Tuning a nanobody against a phage tail assembly protein

The target is a phage tail assembly protein from Desulfovibrionaceae: MRRTTTIILDNPLRVGGADVSELEMKEPTMAEEEDSMALAVDMGRGNVPLTNEMCMYSLLCRVPYEAIRTMTSADYEKLRRAYNGFVRPIGRAASRRNSGTPPKNSASCAGASSGSGASPAGEEAN

The starting binder is a nanobody, numbered sequentially along its chain: QVQLQESGGGLVQPGGSLRLSCAASGTNIALISLGWYRQAPGKERELVASISVAGSTNYAESVEGRFTISRDNVKNTLYLQMNSLKPEDTAMYYCRDDYDDSWGQGTQVTVSS

Folding the sequences together gives this model.
């Protein structure tokens, strides 16, 4: 069973005719990661990092891509944080203390990667 | 929670056709990878056809050219059109959400003279 995390939005999204104020992101599988890249390629934007990210969050939250495009930057950043919480370095996540290494392996690729810095050497911890 | 329900199975003569349906609830089928699987008595469950989120389809060799997978995002329903049915196609047919490993209950297809 996959872990999930809930994201509380400051600005509701319109999904399927309903306003949604919370999203649930599932811990990614490699299938979803791969398929998100295939979606971006199908849109003609496979070389656009942000499009690849939005496709991924669309699949992980089960929310249409176009709805993701309507998010404010602040709410969108909450999705990035939730995703980064799933890909922590193994040592830290497993012991909860952190141990983490530079996790976000493609963090630098994501740009302002939050975890680039590799969080607390020990942090439980954010 | 994803819920999947198959229908459309039945008894048909060799050479006949059936269309199976899998109604989904609790998720948007446009955002998941879906497949049809089948299991004949005493055999392992096997993939029959799959469709990716981008719309790419894949078929088992034994059904290619005879079966067609498709989906209707408005009805949130996955389909399998089965033509030129053979006795070897007799099995319980299941739909599956390949991301969450969720299965329907299945619908029986029996091809016999």

All structures and effects on binding here are computed, and none is measured.

Q: What does the binder mutation p.Leu31Ile do in CDR1?

A: The design is predicted to bind much worse. Binder Leu31 rests against target Leu59, Arg62, Val63 and Pro64, but with isoleucine the binder cannot be placed reliably. Both side chains are hydrophobic and equal in size, so branching next to the backbone probably suits this site poorly.

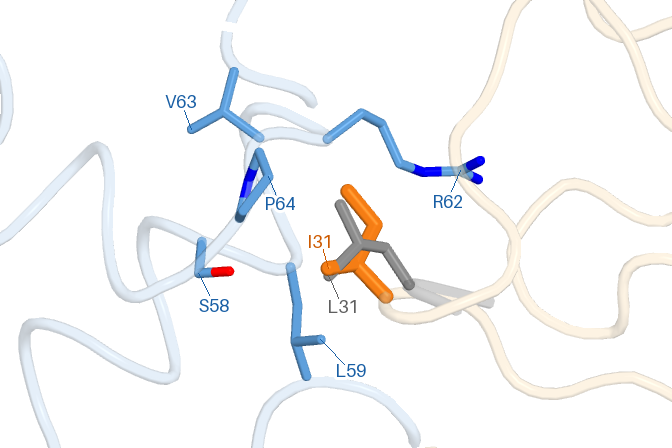
Binder p.Leu31Ile is shown with the old side chain gray, the new one orange, and target residues including Leu59, Arg62 and Val63 blue. Only one of the repeated predictions is pictured each time, with dashes for its possible hydrogen bonds; some don't hold up in repeat predictions, and the text doesn't count them.

Q: How does the starting binder fare with p.Asn28Gln, p.Leu31Tyr and p.Tyr99Arg?

A: Computed binding drops sharply, and no dependable complex emerges. The design replaces both Leu31 and CDR3's Tyr99, which lies against target Ala31, Glu32 and Asp35 and hydrogen-bonds to Asp35. Either loss could matter.

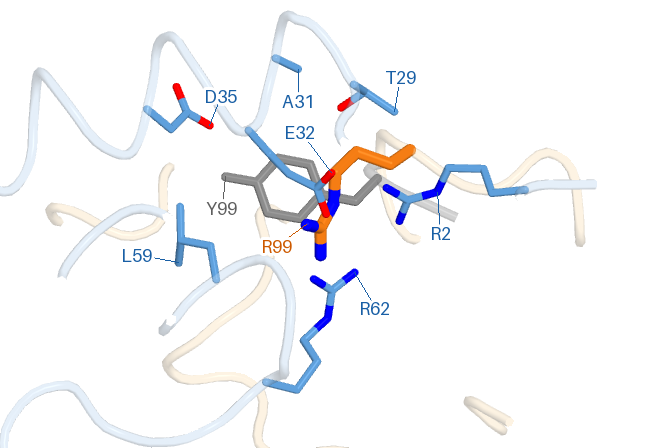
Binder p.Tyr99Arg is overlaid on the earlier pose beside target Ala31, Glu32 and Asp35.

Q: What about p.Asn28Ile with p.Tyr99Phe?

A: Predicted affinity is much lower, with the binder's placement uncertain. Binder Asn28 only grazes target Pro64, whereas phenylalanine at 99 lacks the hydroxyl available to bond with target Asp35. That loss is a plausible cause, though it is not isolated.

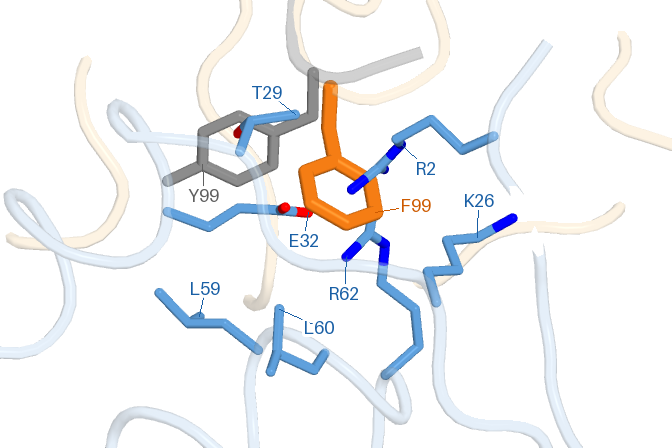
Binder p.Tyr99Phe is overlaid on the earlier pose near target Lys26, Glu32 and Arg62.

Q: What follows from reversing a CDR3 charge with p.Asp101Lys?

A: The modelled interaction gets stronger, and this design becomes the running best. Neither side chain contacts the target steadily, so the effect seems indirect. Target Arg62 gains a hydrogen bond from binder Thr27 and a salt bridge from binder Asp97, while binder Leu31 loses touch with target Pro64.

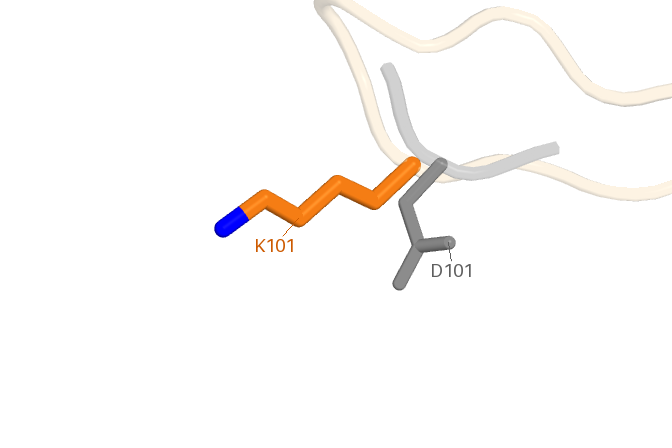
Binder p.Asp101Lys is shown with no target residue close enough to draw.

Q: With Lys101 kept, what do p.Ile32Leu, p.Tyr99Leu and p.Asp100Ser do?

A: Computed binding falls steeply, leaving no trustworthy pose. Binder Asp100 forms salt bridges with target Arg2, Lys26 and Arg62, which neutral serine cannot do. The Tyr99 ring goes too, so the cause may be shared.

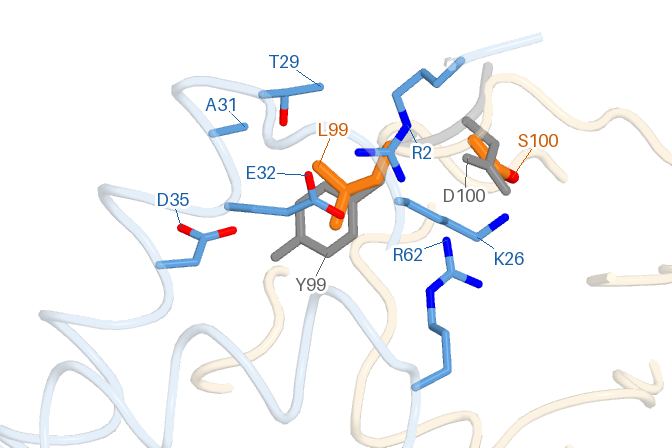
Binder p.Tyr99Leu and p.Asp100Ser are overlaid on the earlier pose near target Arg2, Lys26, Asp35 and Arg62.

Q: And if the mutations are p.Asn28Val, p.Ser33Gly and p.Asp100Ser?

A: This design is also predicted to bind much worse, and its placement is unreliable. Binder Asn28 and Ser33 only brush the target, making the lost Asp100 charge the likeliest cause, although glycine may also loosen CDR1.

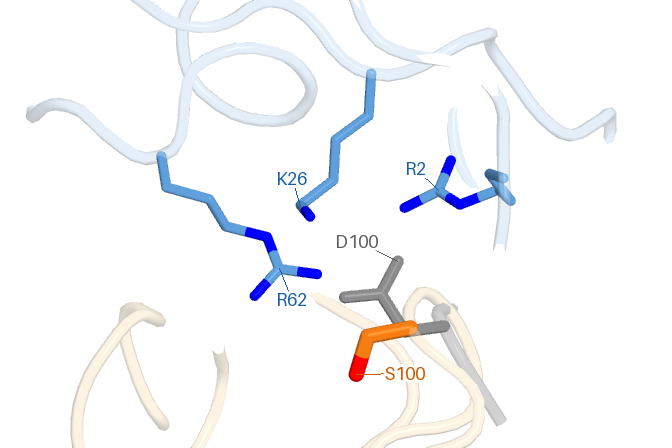
Binder p.Asp100Ser is overlaid on the earlier pose beside target Arg2, Lys26 and Arg62.

Q: How does p.Val53Pro in CDR2 affect the running best?

A: The modelled interaction gets much weaker. Valine touches target Asp35 and Leu39, while proline meets target Leu59 in a shifted pose. Despite some new contacts elsewhere, binder Tyr99 leaves target Ala31 and Glu32, and binder Asp97 loses its salt bridge.

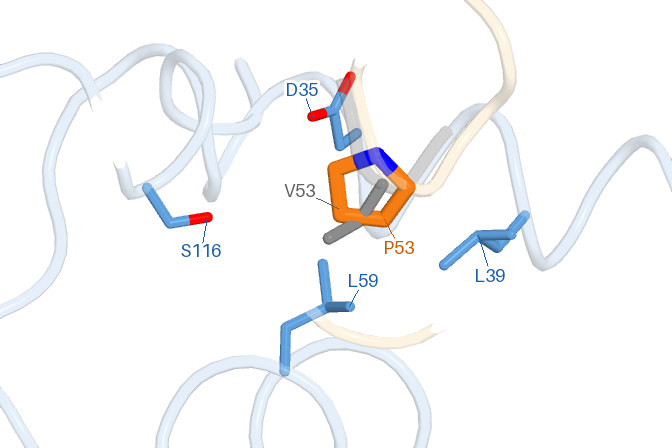
Binder p.Val53Pro appears near target Asp35, Leu39 and Leu59, with the old binder overlaid on the new pose.

Q: What comes of pairing p.Leu31Val with p.Ser33Arg?

A: Predicted affinity is lower. Binder Arg33 gains a salt bridge to target Asp35, but the shorter Val31 reaches only target Arg62, giving up Leu59 and Val63. The lost hydrophobic contact may outweigh the new charge pair.

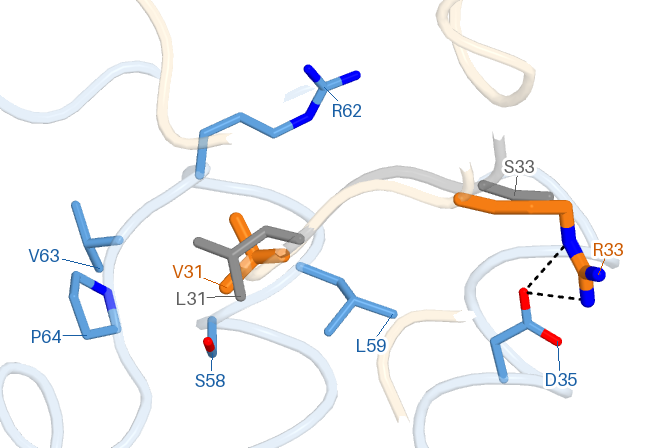
Binder p.Leu31Val and p.Ser33Arg are shown with target Asp35, Leu59, Arg62 and Val63.

Q: What do p.Asn28Phe and p.Ser52Arg do together?

A: Computed binding goes up, and both join Lys101 in the running best. Binder Phe28 covers target Val15, Gly16 and Pro64, a nonpolar patch suited to an aromatic ring. Binder Arg52 forms salt bridges with target Glu34 and Asp35, where serine had no steady contact. Either mutation could supply the gain, which comes despite losing the binder's Thr27 hydrogen bond.

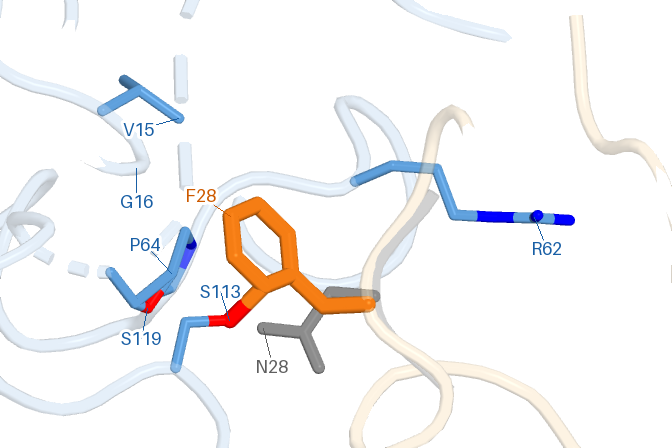
Binder p.Asn28Phe appears near target Val15, Gly16 and Pro64, with the old binder overlaid on the new pose.

Q: How does this running best respond to p.Ile32Leu and p.Tyr99Phe?

A: It is predicted to bind much worse. Binder residue 32 still touches target Arg62, but Phe99 loses the hydrogen bond to target Asp35 and settles toward Arg2, Lys26 and Arg62. Binder Asp100 loses its bridge to target Arg2, suggesting that the ring intrudes on the basic patch.

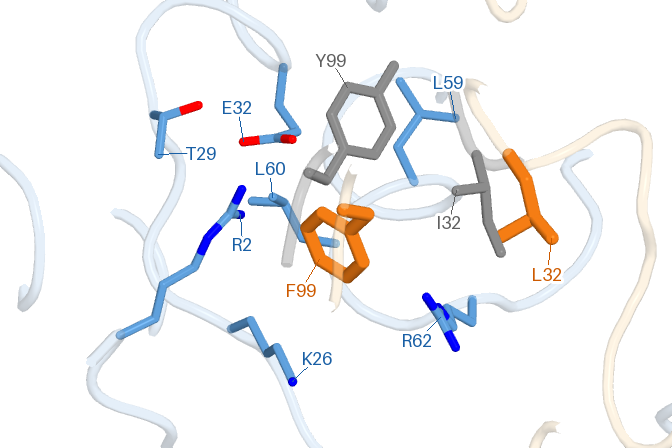
Binder p.Tyr99Phe and p.Ile32Leu are shown with target Arg2, Lys26, Glu32 and Arg62.

Q: What does p.Val53Pro do now that the binder carries Phe28 and Arg52?

A: Predicted affinity is about unchanged, so the running best keeps valine. Proline preserves the contacts with target Asp35, Leu39 and Leu59, although binder Asp97 again loses its bridge. Perhaps the added anchors now keep the pose from shifting.

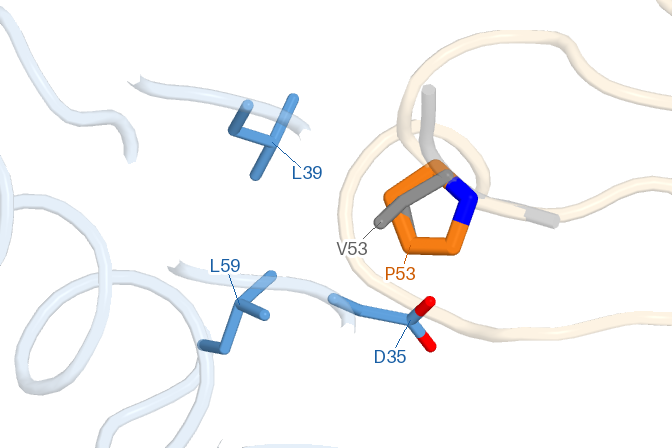
Binder p.Val53Pro is shown beside target Asp35, Leu39 and Leu59.

Q: What is the effect of p.Phe28His, p.Tyr99Arg and p.Asp100Glu?

A: The modelled interaction becomes far weaker, with no reliable placement. Histidine is more polar than the phenylalanine it replaces, arginine removes the tyrosine ring, and glutamate extends the acid's reach. Their effects cannot be separated.

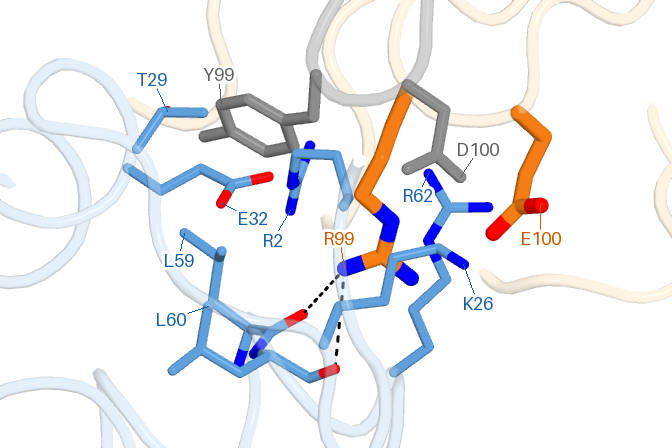
Binder p.Tyr99Arg and p.Asp100Glu are shown with target Arg2, Lys26, Glu32 and Arg62.

Q: What happens when p.Ile32Leu, p.Ser33Ala and p.Val53Pro are combined?

A: The design is predicted to bind better, and all three enter the running best. The contacts do not explain why. Each mutated position keeps its target partners, while salt bridges from binder Arg52 to target Glu34 and binder Asp97 to target Arg62 disappear.

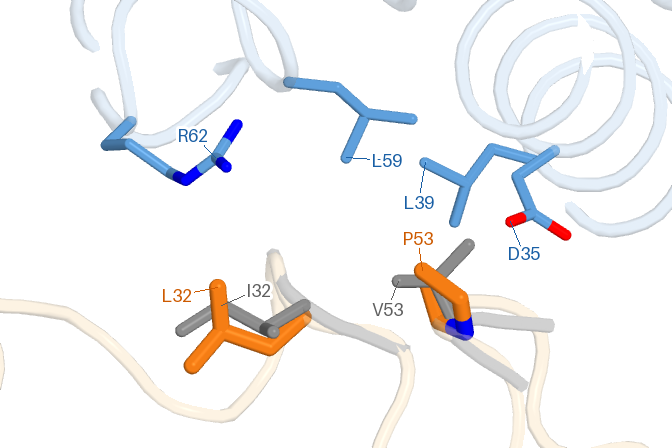
Binder p.Val53Pro and p.Ile32Leu are shown with target Asp35, Leu39, Leu59 and Arg62.

Q: From there, what do p.Leu31Thr, p.Asp98Tyr and p.Asp100Ala do?

A: Computed binding goes far down, and the pose is uncertain. Binder Asp98 has no steady target partner, so suspicion falls on the smaller, more polar residue at 31 and the missing charge at 100.

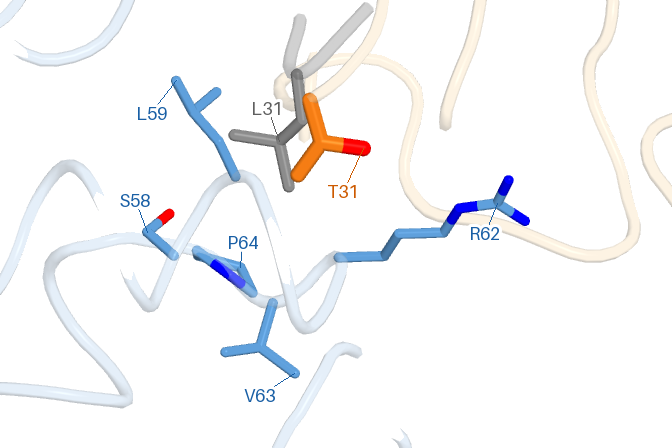
Binder p.Leu31Thr is shown beside target Leu59, Arg62 and Val63.

Q: How about p.Ala54Val, p.Arg96Tyr and p.Asp100Ser?

A: Predicted affinity is much lower, and the binder shifts. Its Val54 keeps alanine's contacts with target Ala38 and Leu39 and adds Asp42, while its residue 96 has no steady contact either way. Binder Ser100 loses the bridges to the basic patch, probably the main cost.

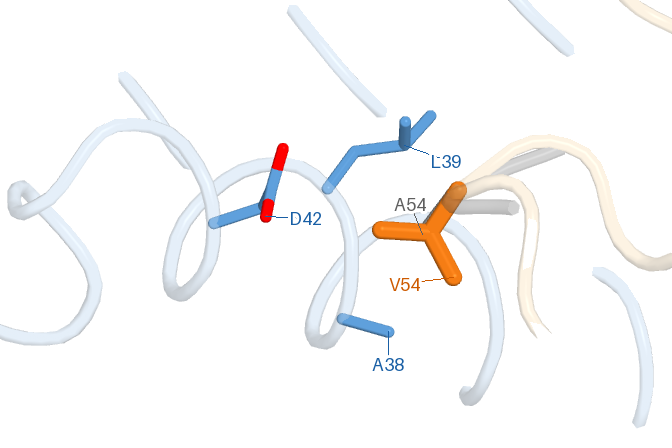
Binder p.Ala54Val is shown beside target Ala38, Leu39 and Asp42.

Q: What results from p.Phe28Met, p.Leu32Ile and p.Tyr99Asp?

A: The modelled interaction weakens greatly. Binder Met28 retains target Pro64 but loses Val15 and Gly16, and binder Ile32 still meets target Arg62. Binder Asp99 trades its helix contacts for bridges to target Lys26 and Arg62, but sits near target Glu32, which may repel it. The pose moves, costing hydrophobic contacts at binder Leu31, Pro53 and Ala54.

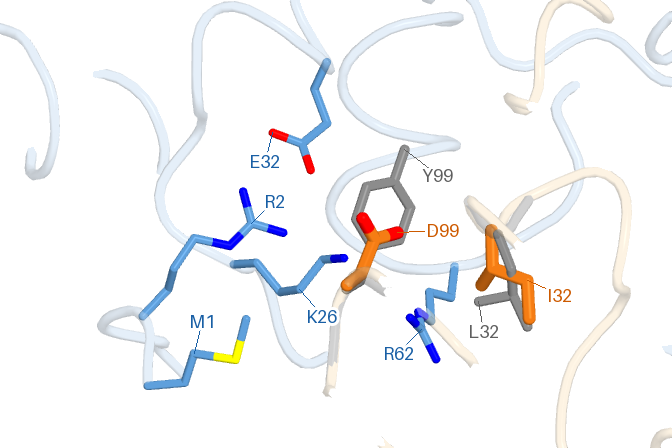
Binder p.Tyr99Asp and p.Leu32Ile appear near target Lys26, Glu32 and Arg62, with the old binder overlaid on the new pose.

The best design overall carries p.Asn28Phe, p.Ile32Leu, p.Ser33Ala, p.Ser52Arg, p.Val53Pro and p.Asp101Lys. It is predicted to bind much better than the start, with a confidently modelled interface.

Its sequence is: QVQLQESGGGLVQPGGSLRLSCAASGTFIALLALGWYRQAPGKERELVASIRPAGSTNYAESVEGRFTISRDNVKNTLYLQMNSLKPEDTAMYYCRDDYDKSWGQGTQVTVSS

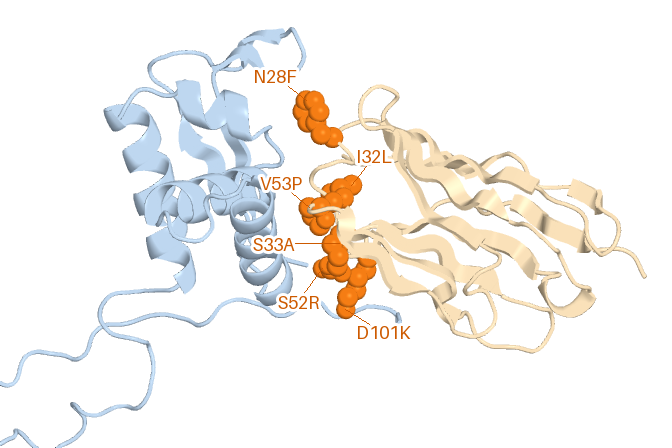
The whole final complex shows the target in pale blue, the binder in pale orange, and side chains that differ from the start as orange spheres.

Against this target, the predictions favor a binder with leucine at 31 against target Leu59, Arg62 and Val63, tyrosine at 99 hydrogen-bonding to target Asp35, and aspartate at 100 facing target Arg2, Lys26 and Arg62. Every design that replaces one of these has lower predicted affinity, though only Leu31 is changed alone.

Around that core, they favor an aromatic Phe28 over target Val15, Gly16 and Pro64 together with a positive Arg52 beside target Asp35. Binder Leu32 lies against target Arg62, and the small, nonpolar binder residues Pro53 and Ala54 meet the target helix around Leu39. Binder Lys101 appears to help indirectly.

The predictions argue against shortening or reshaping the binder's Leu31, removing its Tyr99 hydroxyl or Asp100 charge, and introducing Pro53 without the Phe28 and Arg52 pair.